Mutations in a nanobody designed against a Paenibacillus chaperone

The target is the flagellar biosynthesis/type III secretory pathway chaperone from Paenibacillus.

Target sequence: MSAAPIVEVLSRMEDMYSELVRIGEAKTQVIIQNDIDSLVKLSQQESKCLKQLASLEQERGEAVRSFLQSKGIKSQLKLTVTEITKLIFDANERQEMLAVQERIRVVLEKLKFINDHNQTLIQQSIHFVEYQLNLHIDYSDQDMLYRRPEQAAPQFSRPGMMDTRA

Starting nanobody, numbered sequentially along the chain: DVQLVESGGGLVQAGGSLRLSCAASGFTGREIALYWGRQAPGKGREWVSGIDVGTGDTAYASSVKGRFTISRDNAKNTLYLQMNNLKPEDTALYYCARLVRDRGGGEADLYWGQGTQVTVSS

Predicted structure:
């Protein structure tokens, strides 16, 4: 059994990550413009993409399991994509796997940069609002009611994505 | 380092049988799977059969299923391939290999033997 089904799923995941990059780039402009309605719509599109990626992760897991079973590995041991690639005897199939893995690595780095940038922009907006509230409510007794601790991490800043080691 | 040495190849007539052996200098206990592969003249390397070290489950390429049987003898650190009903298209250099996870818990790697020639005449 060849590794082609794994490469096919990874290629479809690459397409979905590229879509998330386009959505993230659009979100940057919308955050700068304070266009909350557009930000909500873009976040909904992002959520649909993430659901499709979750389904593709399931398909990838099934394709990997089937490949390992065809090679006599029935264990529940998790092998990385790098380790699976060593089981690909055909040089052309092995190169295809390495190539798609590298393309996914590159697009995920771009996505991480965009997500980190958008997170920073959102946090700056929150801090500005808190500063304005402190200036407006210039009594120390009320200050604690309007000071917001920095949020740990927004729930949408880290999508439930593919294992980056794969 | 573990050395793998294949033996038992040779010339055999179509329909005949051979038993290949792959002797290891010593298995490390970190082996995940043991394999047989082959390379026919002018062709790429082909996976033939494998055995999961932990479960004992076996797998075969469709071209050899029902004719070839992989087995191992842990006491002798030896992997076997029993080849029955041999065909001219089975002519190839046969290699054994071990899939091993490194001592530090890192990546698994595939280690190959030198190979033994099997030639099937019509």

All structures and outcomes below are predictions from a structural model, plausible but untested by experiment.

Step 1 makes the binder mutations A33V and A59V. A33, in CDR1, grazes target I73, and A59, in CDR2, lies lightly against target Q69, S70, K71 and G72. The variant ranks worse than the starting design and is dropped. It cannot be placed reliably on the target, so no contacts explain the result, though a branched side chain may crowd either site.

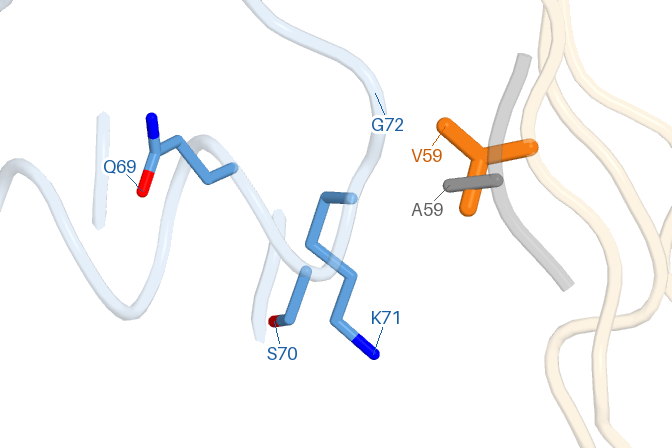
Binder A59V beside target Q69, S70, K71 and G72, with the old side chain gray, the new one orange and target residues blue. Only one of the repeated predictions is pictured each time, with dashes for its possible hydrogen bonds; the discussion ignores those that don't recur across predictions.

Step 2 combines D52Y and L110I. Binder D52 hydrogen bonds to the backbone of target K74, while L110 rests on target F89. Computed binding goes down sharply, and the starting design stays. The model finds no dependable arrangement for this complex. A tyrosine may not fit where the short aspartate meets the target backbone, but the altered shape at 110 could also contribute.

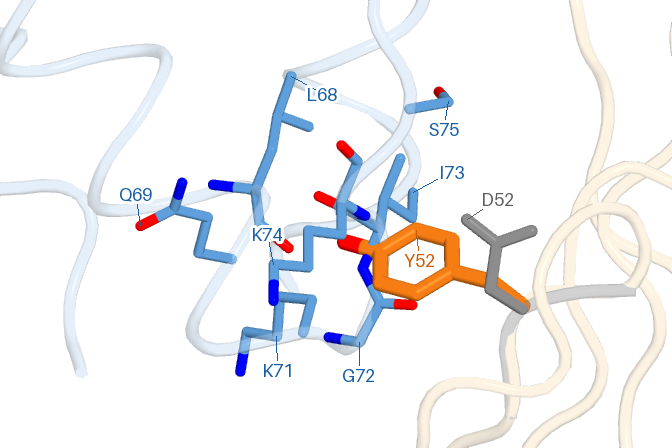
Binder D52Y, overlaid on the earlier design's pose, near target K71, G72, I73, K74 and S75.

Step 3 introduces G54Q at a CDR2 glycine with no consistent target contact. The variant ranks better and becomes the best design so far. Q54 lies against target S75, suggesting that the longer, polar side chain reaches a part of the target loop that glycine cannot.

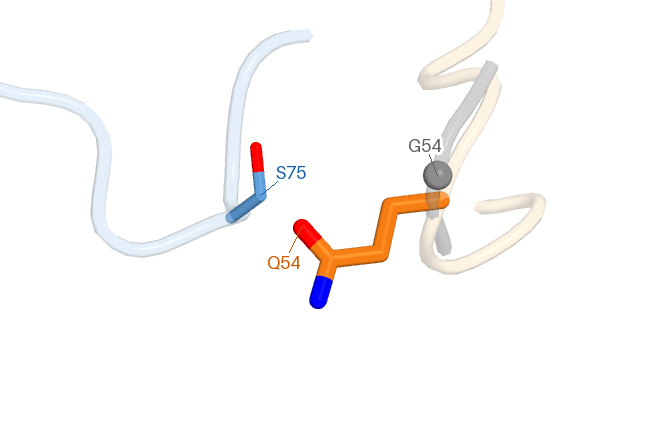
Binder G54Q with target S75.

In step 4, A59V is paired with L99M. Binder A59 skims target Q69 through G72, and L99, in CDR3, contacts target L87. The pair is expected to hurt and is not kept. V59 sits against target K71 and G72, and M99 still meets L87, but target K86 loses its salt bridge to binder E107 and its hydrogen bond to the A108 backbone. These polar losses may outweigh the closer contact at 59.

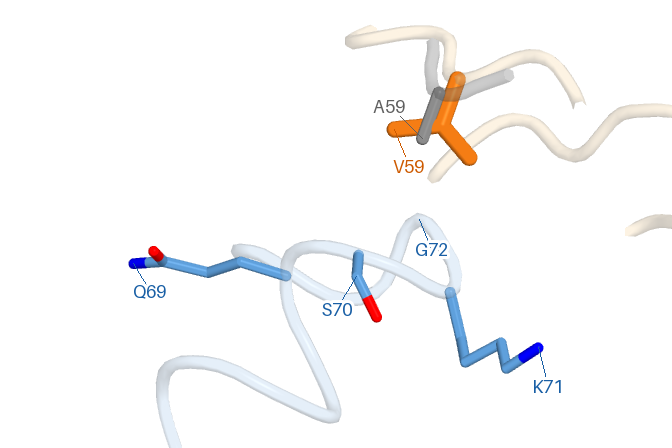
Binder A59V with target Q69, S70, K71 and G72.

Step 5 makes V53G in CDR2 and G105S in CDR3, where neither original residue has a lasting contact with the target. Computed binding is essentially unchanged, so the best design so far still carries only G54Q. The new residues also stay clear of the target, and binder R45 loses its contact with target F89 at no evident net cost.

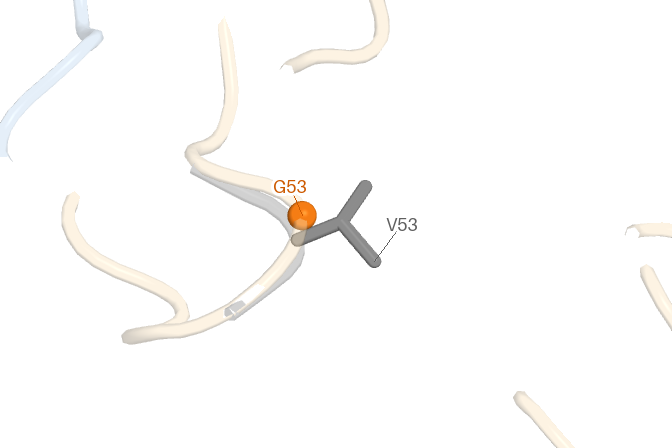
Binder V53G, with no target residue near enough to be drawn.

Step 6 alters two acidic binder residues through D57E and E107M. D57 touches target K74, while E107 lies against target T82 and E83 and forms a salt bridge with K86. This variant ranks worse and is set aside. E57 gains a salt bridge to K74, whereas M107 keeps the T82 and E83 contacts but has no charge to pair with K86. The exchange of salt bridges may be unfavorable, although neither mutation is tested alone.

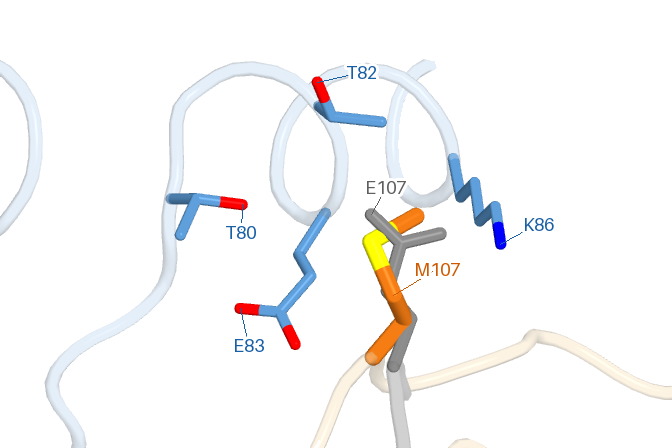
Binder E107M with target T80, T82, E83 and K86.

Step 7 brings T55S and L99Y. Beforehand, binder T55 contacts target S75 and L99 contacts target L87. Computed binding goes up, and both mutations are carried forward. Y99 keeps L87, reaches target I73 and hydrogen bonds to the backbone of target E83, while S55 touches target K74. The gain comes even though binder D52 loses its hydrogen bonds to S75 and binder R45 leaves target F89. Tyrosine plausibly suits this site because its ring spans hydrophobic residues while its hydroxyl finds a polar partner, but its effect is not separated from that of T55S.

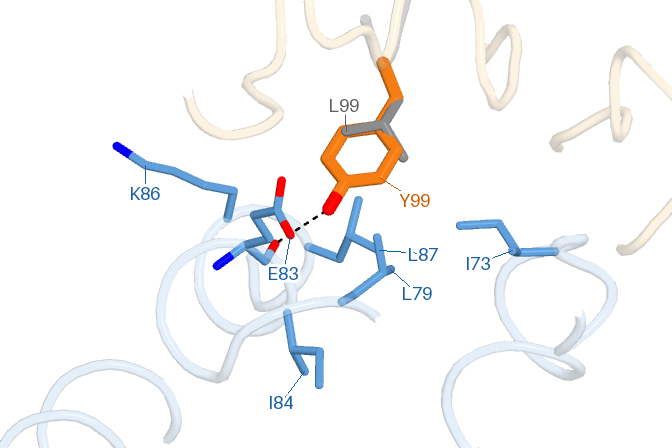
Binder L99Y among target I73, L79, E83, I84, K86 and L87.

Step 8 tests D57T with G104D. Binder D57 by now both touches target K74 and forms a salt bridge with it, and G104 has no regular partner on the target. The ranking stays about level, and neither mutation is adopted. T57 retains the K74 contact without the charge pairing, D104 does not engage the target, and binder D52 picks up target I73. The salt bridge therefore seems dispensable here, unless the other changes compensate for it.

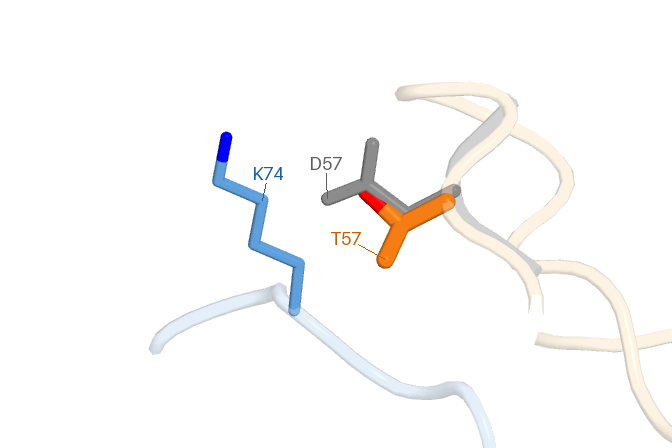
Binder D57T with target K74.

Step 9 applies V53G and G105S again, now alongside S55 and Y99. As before, neither V53 nor G105 holds a contact with the target. The design ranks better and becomes the best so far. G53 and S105 remain out of contact, but binder I32 now meets target Q76 and D52 recovers its hydrogen bonds to target S75, while binder E107 stops resting on target T82 and E83. The effect appears indirect, perhaps through loop conformation. Since the same pair is neutral in step 5, its value seems to depend on the surrounding sequence.

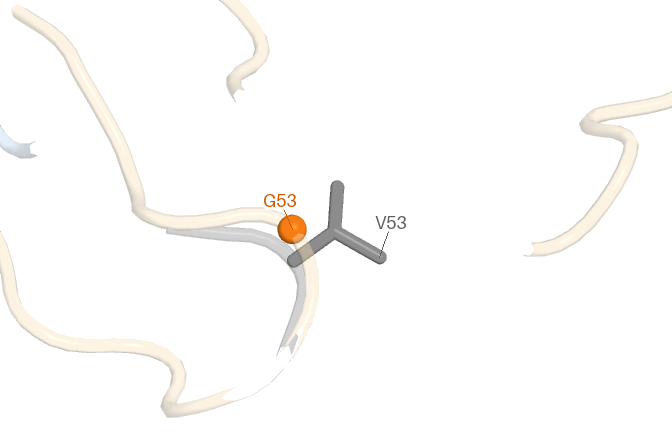
Binder V53G, with no target residue within drawing range.

Step 10 makes A33G and Y99S. Binder A33 rests on target I73, and Y99 contacts target I73, L79 and L87 and hydrogen bonds to the E83 backbone. Together the mutations are expected to hurt greatly, and they are discarded. G33 only brushes I73, and S99 only brushes L87. Binder Y35 gives up its contacts with target K71, including the backbone hydrogen bond, and meets target I73 and F89. The smaller residues probably leave the hydrophobic patch poorly filled.

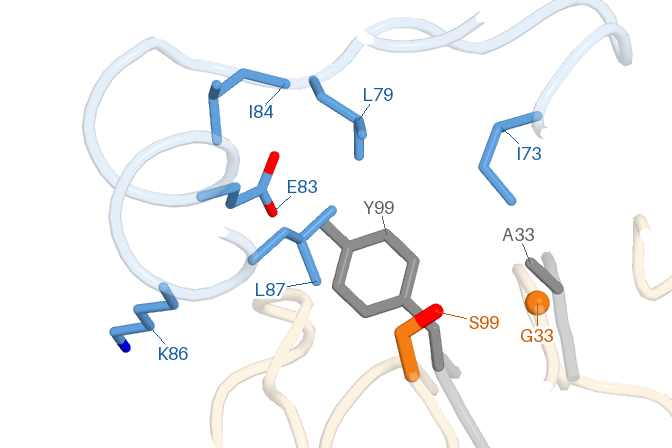
Binder Y99S and A33G with target I73, L79, E83, I84, K86 and L87.

Step 11 is the single mutation D52A. Binder D52 hydrogen bonds to the backbone of target K74 and S75 and to the S75 side chain, and its own backbone bonds to that of target G72. Computed binding goes down, so D52 is retained. A52 makes only a faint contact with G72. The binder also loses the Q54 contact with S75 and the D57 salt bridge with K74, and its I32 moves from target Q76 to L77. This isolated change suggests that the aspartate holds CDR2 in register with the target loop.

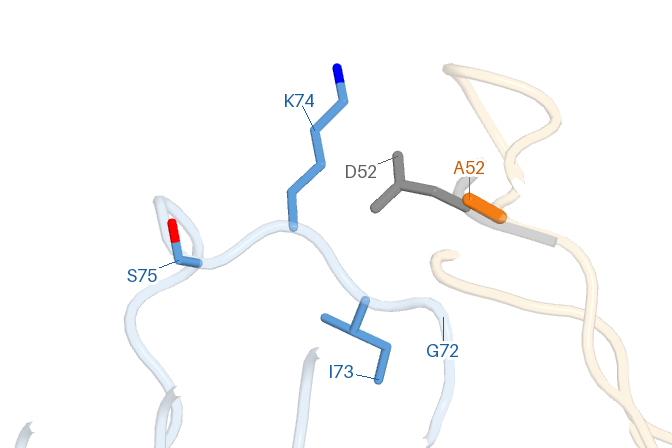
Binder D52A with target G72, I73, K74 and S75.

Step 12 introduces Y35K and R101Y. Binder Y35 lies against target K71 and L87 and hydrogen bonds to the K71 backbone. Binder R101 bonds to the backbone of target K78 and forms a salt bridge with target E83. The variant ranks far worse and is rejected. No trustworthy model of the complex emerges, so the cause is uncertain. Lysine would put a positive charge near K71, and tyrosine could not keep the salt bridge to E83.

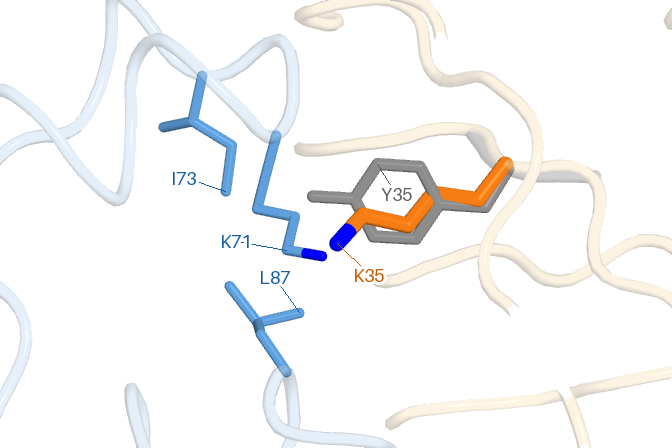
Binder Y35K, overlaid on the earlier design's pose, near target K71, I73 and L87.

Step 13 pairs Y35V with D52L. Binder Y35 engages target K71 and L87, and D52 hydrogen bonds to target G72, K74 and S75. Computed binding falls steeply, leaving the best design so far unchanged. The variant's position on the target is again unresolved. Neither new side chain can form hydrogen bonds, which may leave the target loop without its polar partners.

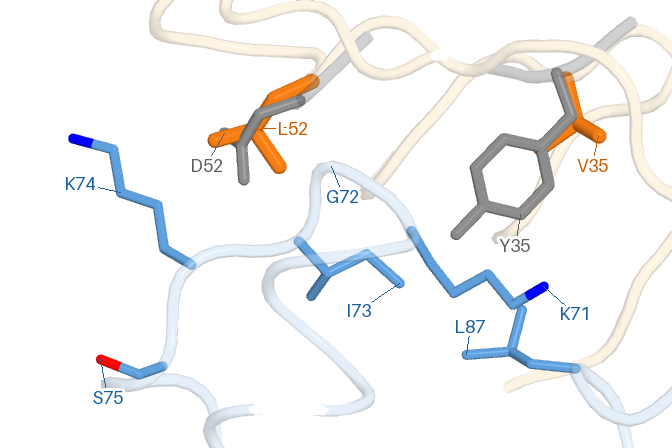
Binder D52L and Y35V with target K71, G72, I73, K74, S75 and L87.

Step 14 combines A59T and Y99S. Binder A59 is in slight contact with target Q69 through G72, while Y99 spans target I73, L79 and L87 and bonds to the E83 backbone. The result ranks much worse and is not carried forward. T59 hydrogen bonds to the G72 backbone and binder E107 regains its salt bridge with target K86, but S99 reaches only L87. Binder Y35 loses its K71 hydrogen bond and its L87 contact. Both variants containing Y99S fare very poorly, which points to the missing ring, although each has a second mutation.

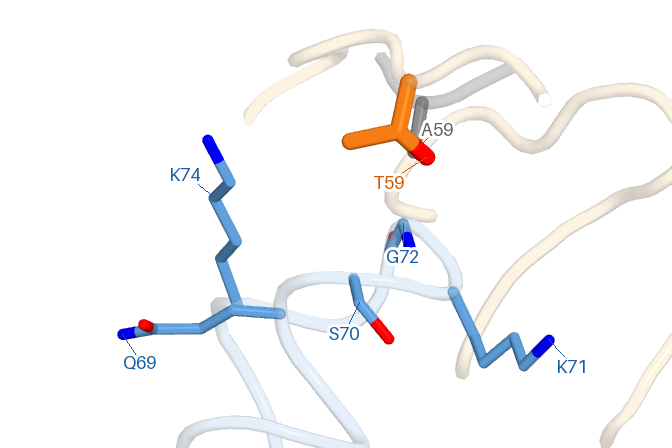
Binder A59T with target Q69, S70, K71, G72 and K74.

Step 15 makes Q54Y and D109Y. Binder Q54 touches target S75, and D109 lies against target K86 in a salt bridge. This combination is expected to hurt substantially and is dropped. Y54 contacts target L77 as well as S75, and Y109 stays against K86 without pairing with its charge. Binder D52 loses its backbone bond to target G72, and binder I32 leaves target Q76. The missing salt bridge, a disturbed CDR2 or both could account for the drop.

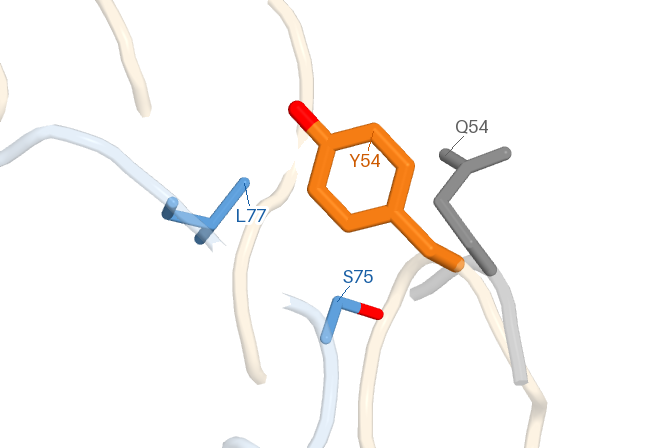
Binder Q54Y with target S75 and L77.

Step 16 tests A59H and A108Y. Binder A59 grazes target Q69 through G72, and A108 rests on target E83 and bonds to it through its own backbone. Computed binding goes down by a wide margin, and the mutations are not kept. H59 meets G72, and Y108 adds target L77 and L79 while keeping E83. However, binder D52 loses hydrogen bonds to the backbone of target G72 and S75, so the bulkier residues may gain their contacts by displacing CDR2.

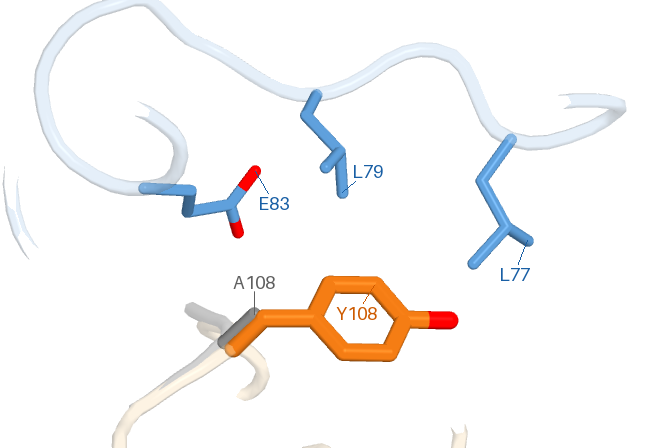
Binder A108Y with target L77, L79 and E83.

The best design overall is that of step 9, carrying V53G, G54Q, T55S, L99Y and G105S. It ranks far better than the starting nanobody, and its interface is predicted with moderate confidence.

Final sequence: DVQLVESGGGLVQAGGSLRLSCAASGFTGREIALYWGRQAPGKGREWVSGIDGQSGDTAYASSVKGRFTISRDNAKNTLYLQMNNLKPEDTALYYCARYVRDRGSGEADLYWGQGTQVTVSS

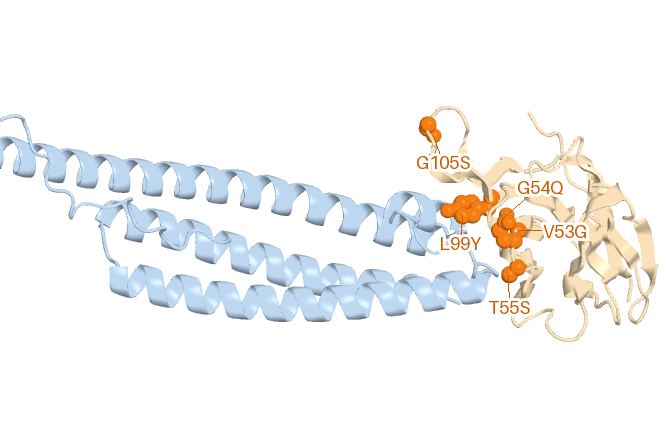
The whole final complex, with the target pale blue, the binder pale orange and side chains that differ from the start as orange spheres.

The predictions favor a binder that hydrogen bonds to the target backbone from K71 to S75 and covers the hydrophobic target residues I73, L79, L87 and F89. The clearest single-position evidence supports aspartate at binder position 52 and glutamine at 54, both facing target S75. Paired mutations support tyrosines at 35 and 99, each combining ring contact with a hydrogen bond to the target backbone. Small residues at 53, 55 and 105 suit this arrangement, with G53 and S105 helping only once S55 and Y99 are present. Binder R101 and D109 complement the charges of target E83 and K86, and binder W47, L110 and W112 cover F89, though none of these is tested alone.

The predictions disfavor removing the polar side chain at binder position 52, replacing the tyrosine at 35, shrinking the one at 99, or losing the charges that face E83 and K86. Every variant that enlarges A59 or A108 also ranks worse, always in combination with another mutation. Added bulk appears to be a poor trade when it disturbs the hydrogen bonds between binder D52 and the target without supplying a new polar anchor.